# Stepwise mutation of a minibinder against a pentapeptide repeat protein

The target is a pentapeptide repeat-containing protein from Ilumatobacter, possibly a single domain of it.

Target sequence: MGTDTNVERAAGGDEQDPSTAEPDVRNLSKADLYELDLSGADLSGANLSVARLDGCDLSGALLTQADLSGAILAGANLTGADLSGANLNWADLARANLTDANLSDANMEMTITIGTRFNNTTMPDGSTR

Starting binder sequence: MQLIIEPKDLKEELKIWEEYLKNGERPYGLEEIEIKFVIKTLKQAIDYYSPDDPEEVVIYLPN

Modelled complex:
């Protein structure tokens, strides 16, 4: 819901510029996005909970404060992605590439990171790995 | 909190955590589903890493 933002749901022009907003993109919970090229996509704040994103190209994507809880990101390319503040609780990042990615303030509790590539990655506590 | 395990210790760590589950113990205040998560993750790590692999295995758990 573009009106999923809380107090300003109105048609037209007071919440989001219609030319830049795609409400269906914002609610992608349980979506099957397997192996899509989403490089550079602006998915900040999107609901991607339990989405299938395995094998996706998300390089350079904006995922700030996105809800990725329970999402499957196995083997995804997240190089240079901005995941700051994202919720990755219960997400699967096995063999994902997080080189140059930003995870500051992300929630990684119960996140699978077997074989995940961390190289020049800003970790949730702000340290670099 | 984080569990940090060297690949050479993964099989021993798995046995410890399987015993926690068997005996009903709750290390670190974890719930049964979180203990099962650790066990599953350790099994995946054993399948992925060789014992002489230099990279540590990190398991992310709630506080």
């Amino acid at each position: 819901m573009g009106t999923d933002t809380n107090v300003e749901r109105a048609a037209g022009g007071d919440e989001q510029d219609p030319s830049t907003a795609e409400p269906d993109v914002r609610n992608l919970s349980k979506a099957d996005l397997y192996e899509l090229d989403l490089s550079g996509a602006d998915l900040s704040g999107a609901n991607l909970s339990v989405a299938r994103l395995d094998g996706c190209d998300l390089s350079g994507a904006l995922l700030t404060q996105a809800d990725l809880s329970g999402a499957i990101l196995a083997g995804a390319n997240l190089t240079g992605a901005d995941l700051s503040g994202a919720n990755l609780n219960w997400a699967d990042l096995a063999r994902a590439n997080l080189t140059d990615a930003n995870l500051s303030d992300a929630n990684m509790e119960m996140t699978i990171t077997i074989g995940t590539r961390f190289n020049n990655t800003t970790m949730p506590d702000g340290s670099t790995r | 909190m984080q569990l940090i395990i060297e690949p050479k210790d993964l099989k021993e760590e798995l046995k410890i955590w399987e015993e926690y589950l068997k005996n009903g113990e709750r290390p670190y205040g974890l719930e049964e589903i979180e203990i099962k998560f650790v066990i599953k993750t350790l099994k995946q790590a054993i399948d992925y890493y060789s014992p002489d692999d230099p990279e540590e295995v990190v398991i992310y758990l709630p506080n």

Every structure and binding outcome here comes from computation, not from experiment.

## 1. I33->R

Once I33->R is introduced, the predicted interaction with the target strengthens greatly. Position 33, in the binder's second helix, lies against target W90 both before and after. Arginine can rest its flat, positively charged end on an aromatic ring, so a cation–π interaction is a plausible source of the gain. This variant becomes the working design.

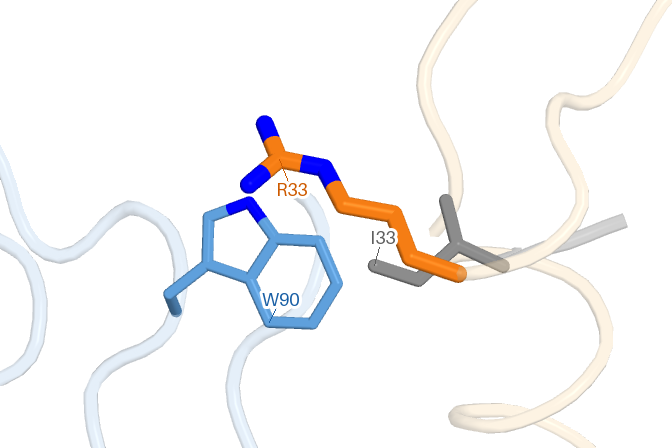
I33->R beside target W90, with the old side chain in gray, the new one in orange and target residues in blue. Here and below, any dashes link polar atoms that lie close in one sampled model; the text follows the consensus of the predictions, so the two can differ.

## 2. Y48->R

In simulations of the complex, the Y48->R variant is predicted to bind far less favorably than the working design. Binder Y48, further along the same helix, covers target I114 and G115, whereas the arginine variant has no reliable placement on the target. A broad ring probably suits this small nonpolar patch better than a flexible, charged chain. Y48 stays.

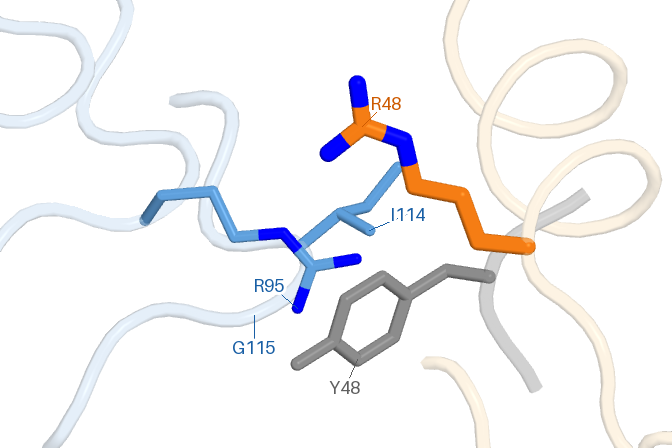
Y48->R with target R95, I114 and G115.

## 3. E34->L

Predicted engagement of the target by the E34->L variant wanes sharply. Binder E34, in the second helix, touches target M110, and leucine reaches both M110 and W90. The added contact does not explain the loss, though the position may need a polar tip facing the solvent. The mutation is dropped.

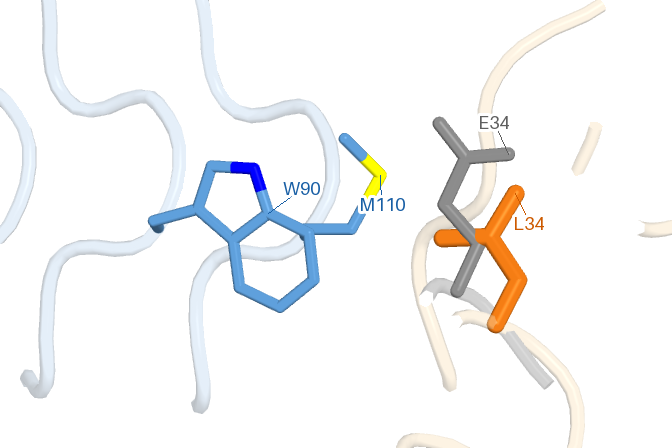
E34->L with target W90 and M110.

## 4. R33->Y, F37->Y and A45->D

Relative to the working design, R33->Y, F37->Y and A45->D together are predicted to strongly disfavor complex formation. All lie in the binder's second helix, where R33 meets target W90, F37 meets W90, M110 and I112, and A45 grazes I114. The variant cannot be positioned with confidence. Aspartate beside an isoleucine could be costly, but no mutation can be singled out, and none is kept.

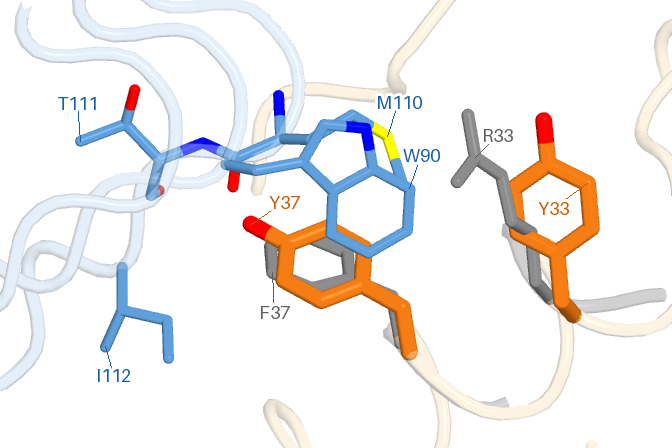
F37->Y and R33->Y, laid onto the earlier design's pose, with target W90, M110, T111 and I112.

## 5. F37->V, V58->I and L61->F

The variant carrying F37->V, V58->I and L61->F, modelled with the target, appears to be a much weaker binder. In the binder's second strand, V58 skims target T113 and L61 rests on M110, while the helix presents F37 to W90, M110 and I112. No dependable arrangement emerges for the variant. Shrinking the helix residue or enlarging the strand residues might spoil the fit. All three mutations are discarded.

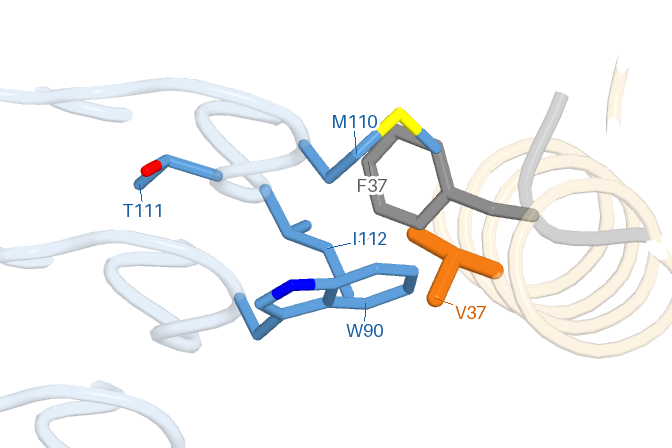
F37->V with target W90, M110, T111 and I112.

## 6. F37->R

Once F37->R is introduced, the modelled interaction strengthens. Arginine keeps the phenylalanine's contacts with target W90, M110 and I112 and adds hydrogen bonds to the backbone of W90, A91 and M110. Binder E34 also comes to touch W90, and A45 settles against I114.

These target residues lie in loops, where backbone carbonyls can be free to accept hydrogen bonds. Arginine likely succeeds because its stem covers nonpolar surface while its tip donates those bonds. R37 joins R33 in the working design.

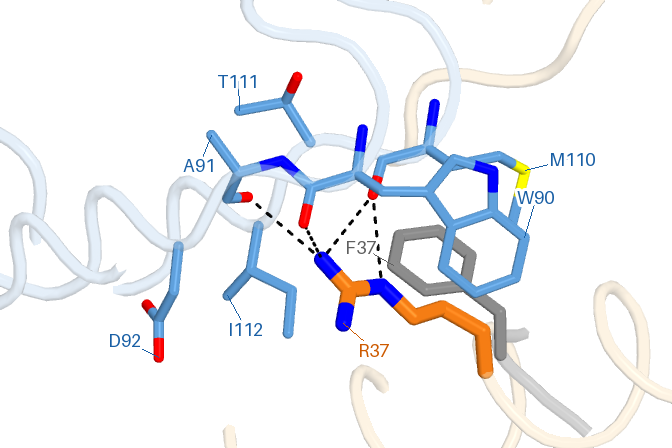
F37->R with target W90, A91, D92, M110, T111 and I112.

## 7. R37->G

In complex with the target, the R37->G variant is predicted to bind less favorably than the working design. With no side chain, position 37 loses its hydrogen bonds and only brushes target W90 and M110. Binder Q44 also loses contact with target I112. The result fits an anchoring role for R37, which is retained.

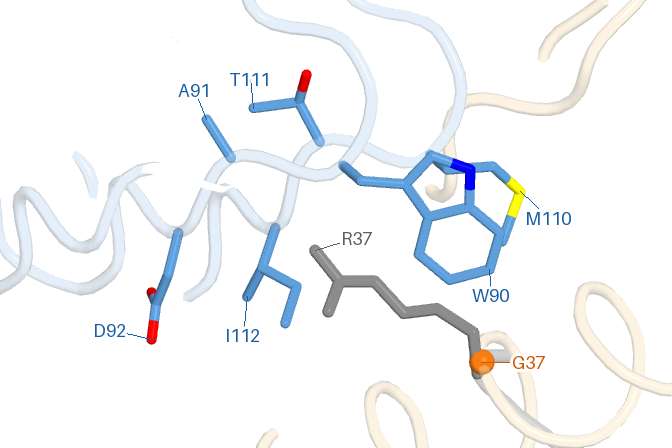
R37->G with target W90, A91, D92, M110, T111 and I112.

## 8. R37->I

Computed engagement of the target by the R37->I variant falls steeply. Isoleucine still touches target W90, M110 and I112, but its side chain cannot form hydrogen bonds, and binder Q44 again leaves I112. Nonpolar contact alone seems insufficient, although the contacts do not explain why isoleucine fares worse than glycine. R37 stays.

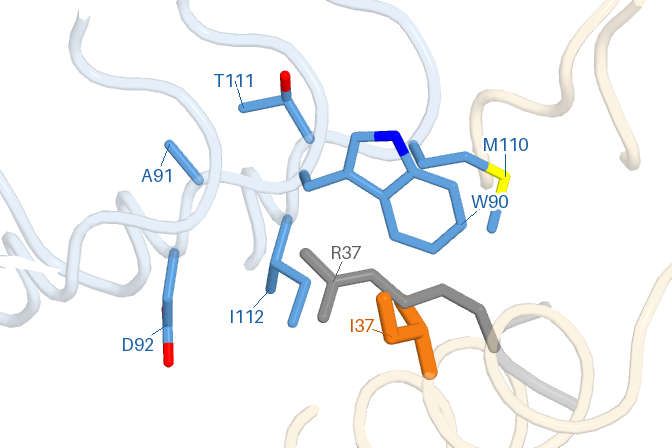
R37->I with target W90, A91, D92, M110, T111 and I112.

## 9. Y49->M

Relative to the working design, Y49->M is predicted to disfavor complex formation. Binder Y49, in the loop after the second helix, hydrogen-bonds to the backbone of target G115. Methionine lacks the hydroxyl and makes no lasting contact with the target, which probably accounts for the loss. Tyrosine is kept.

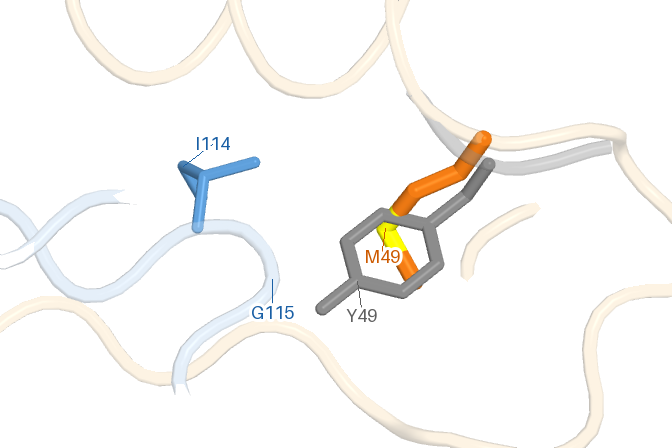
Y49->M with target I114 and G115.

## 10. A45->R

The A45->R variant, modelled with the target, appears to be a far weaker binder. Both side chains touch target I114, but with arginine present, binder Q44 loses its contact with target I112. A long, charged residue may crowd a spot where alanine lets the helix sit close. A45 remains.

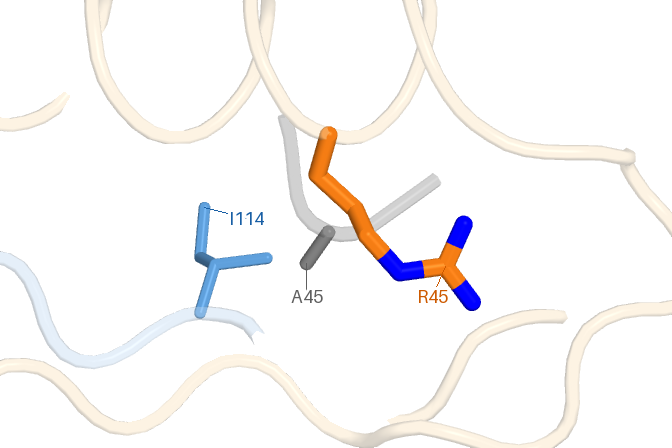
A45->R with target I114.

## 11. N63->Q

Once N63->Q is introduced, the predicted interaction persists essentially unaltered. The binder's C-terminal residue hydrogen-bonds to target E109 through its own backbone in both versions, so a slightly longer side chain would be expected to matter little. The working design keeps N63.

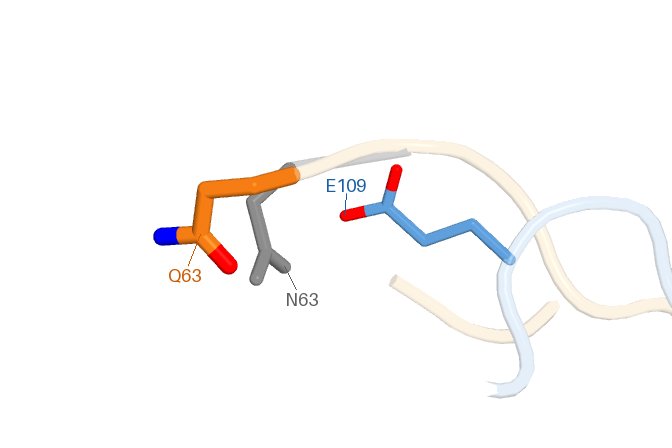
N63->Q with target E109.

## 12. R33->M, R37->F and Q44->L

From simulations of the complex, the variant with R33->M, R37->F and Q44->L is expected to bind less favorably than the working design. Binder M33 still meets target W90, and L44 adds I114 to the glutamine's contact with I112. Binder F37 keeps the nonpolar contacts but loses the hydrogen bonds, and E34 leaves target W90. Reversing step 6 could account for the decline, though the three effects are not separated. None is carried forward.

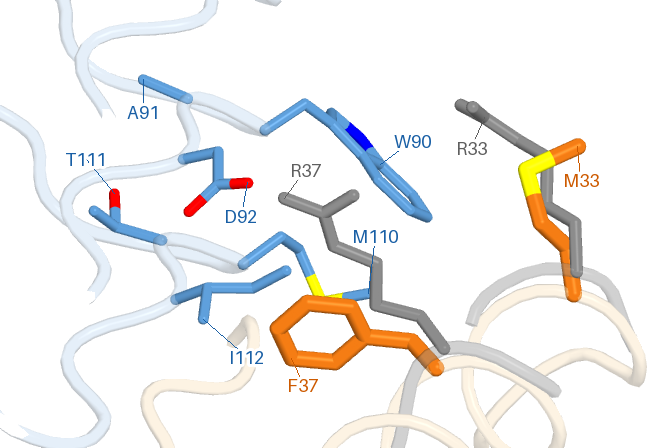
R37->F and R33->M with target W90, A91, D92, M110, T111 and I112.

## 13. M1->K, R33->S and E55->D

With M1->K, R33->S and E55->D, predicted engagement of the target drops sharply. Binder positions 1, in the first strand, and 55, in a loop, have no stable target contact before or after. Serine at 33 hardly reaches target W90, and binder Y49 loses its hydrogen bond to target G115. Uncovering W90 is a likely cause, but indirect effects of the other mutations remain possible. The set is rejected.

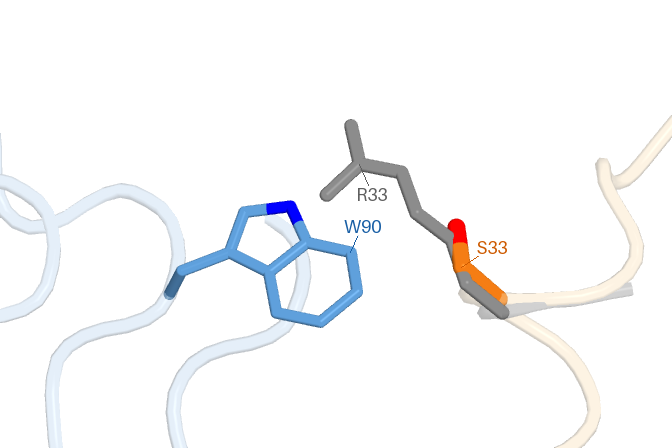
R33->S with target W90.

## 14. E34->Q

Relative to the working design, E34->Q leaves predicted complex formation about the same. Glutamine touches target W90 and M110 just as glutamate does, and binder P62 gains a contact with target E109. Taken with step 3, this suggests that shape and polarity matter more at position 34 than negative charge. E34 stays.

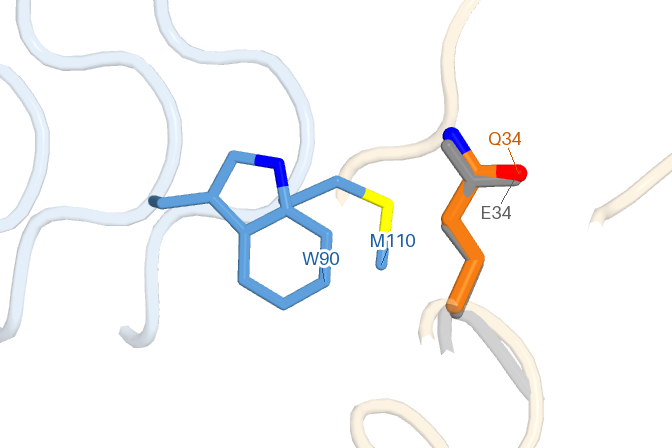
E34->Q with target W90 and M110.

## 15. V38->F

The V38->F variant, modelled with the target, appears to be a much weaker binder. Binder V38, in the second helix, only grazes target M110, and the phenylalanine variant yields no trustworthy binding geometry. The large ring may collide with the target or disturb the binder's own core. Valine is retained.

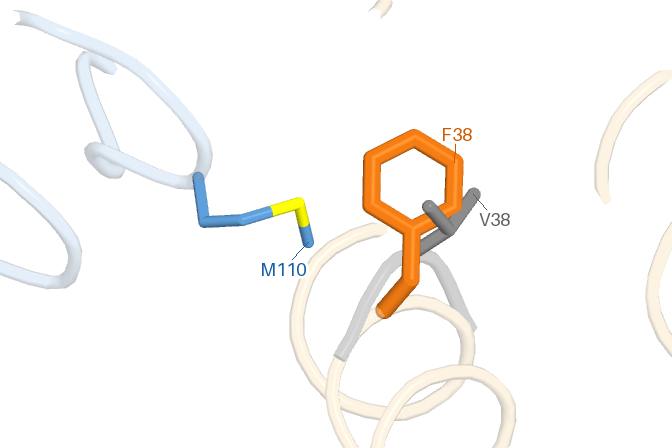
V38->F, laid onto the earlier design's pose, with target M110.

## 16. R37->V, A45->L and Y48->T

Once R37->V, A45->L and Y48->T are introduced, the predicted interaction weakens greatly. The mutations remove the binder's hydrogen-bonding arginine, add bulk beside target I114, and take away the ring that covers target R95, I114 and G115. The variant's placement is uncertain, and any of the three could be responsible. The working design is unchanged.

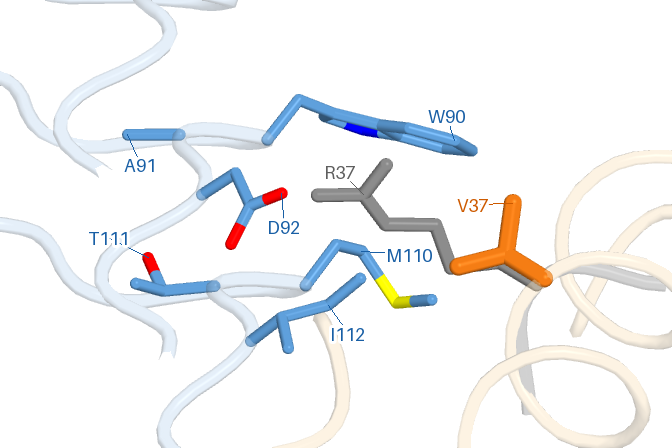
R37->V, laid onto the earlier design's pose, with target W90, A91, D92, M110, T111 and I112.

## 17. E34->Y, R37->F and Q44->L

In simulations, the variant with E34->Y, R37->F and Q44->L is predicted to bind far less favorably than the working design. Binder Y34 keeps target M110 but loses W90, F37 gives up the hydrogen bonds, and L44 touches I112 as glutamine does. Step 12 shares two of these mutations and loses less, which hints that tyrosine fits poorly at 34, although the variants also differ at 33. None is kept.

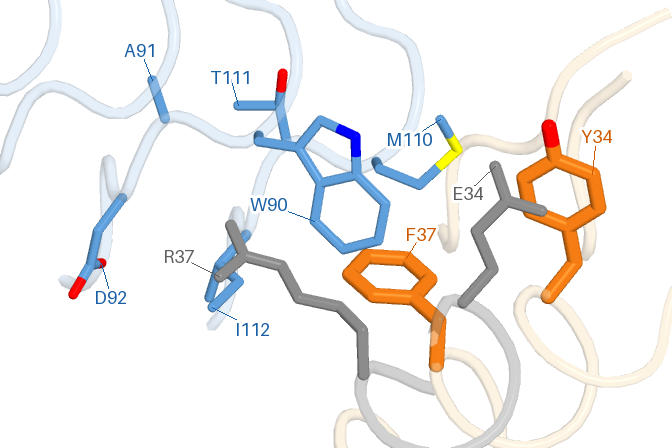
R37->F and E34->Y with target W90, A91, D92, M110, T111 and I112.

## 18. R37->V

Modelled engagement of the target by the R37->V variant wanes sharply. Valine touches target W90, M110 and I112 without arginine's hydrogen bonds. Further along the binder, Q44 shifts from target I112 to I114, and Y49 loses its bond to G115, suggesting that R37 helps seat the whole helix. R37 is retained.

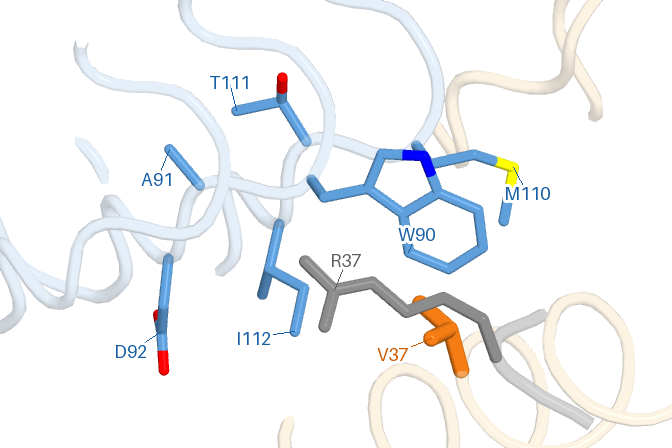
R37->V with target W90, A91, D92, M110, T111 and I112.

## 19. E31->K, Q44->L and E55->R

Relative to the working design, E31->K, Q44->L and E55->R together are predicted to favor complex formation. Binder L44 spans target I112 and I114, where glutamine touches only I112, and binder K40 gains a contact with I112. Loop positions 31 and 55 make no persistent target contact before or after, but their new positive charges may complement the acidic target. Either better packing or charge could explain the gain, and all three mutations are carried forward.

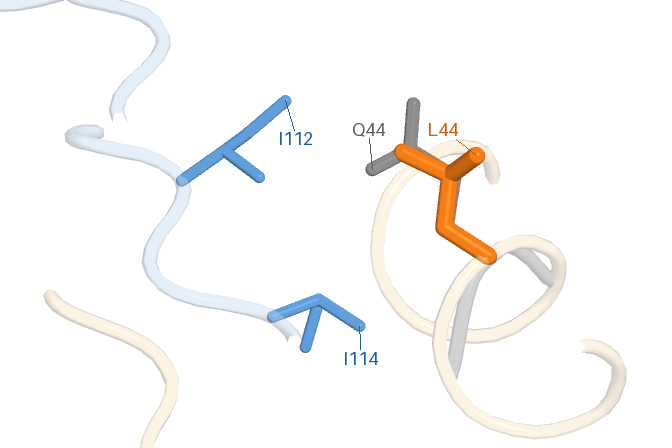
Q44->L with target I112 and I114.

## The resulting design

The best design carries E31->K, I33->R, F37->R, Q44->L and E55->R. It is predicted to bind far better than the starting design, and its interface is modelled with confidence.

Final binder sequence: MQLIIEPKDLKEELKIWEEYLKNGERPYGLKEREIKRVIKTLKLAIDYYSPDDPREVVIYLPN

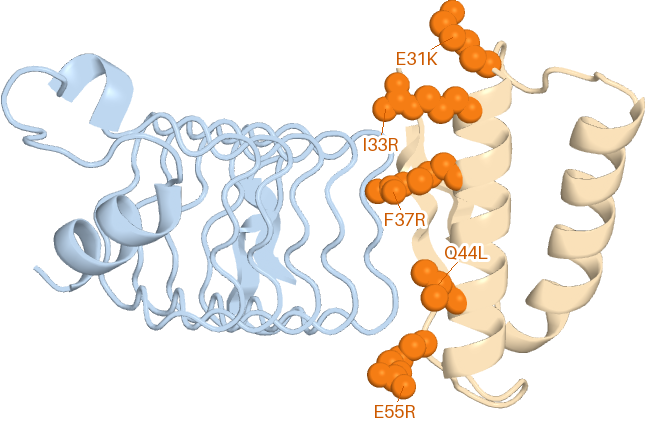
The whole final complex, with the target in pale blue, the binder in pale orange and side chains that differ from the start as orange spheres.

## What the predictions favor

The predictions favor a helix laid across the target's loops at W90 and M110 to G115. Two binder arginines give the clearest gains: R33 against target W90, and R37, which touches W90, M110 and I112 while hydrogen-bonding to the loop backbone. Between them, position 34 does best with a polar glutamate or glutamine.

Around target I112 and I114, the favored surface is mostly nonpolar or small, formed by binder K40, T41, L44 and A45. Leucine at 44 is supported only in combination, as are the positive charges at 31 and 55. Tyrosine is preferred at binder 48, to cover target I114 and G115, and at 49, to bond to the G115 backbone.

The binder's C-terminal stretch completes the interface. Y60 touches target M108 and T113 and pairs backbone to backbone with M110, while L61 and P62 rest on M110. The backbone of binder residue 63 bonds to target E109, with either asparagine or glutamine tolerated.

The predictions argue against glycine or purely nonpolar residues at binder position 37, leucine at 34, a bulky ring at 38, arginine at 45 or 48, and methionine at 49. Neither added hydrophobic contact nor added positive charge helps everywhere, so each side chain should be matched to the patch of target it faces.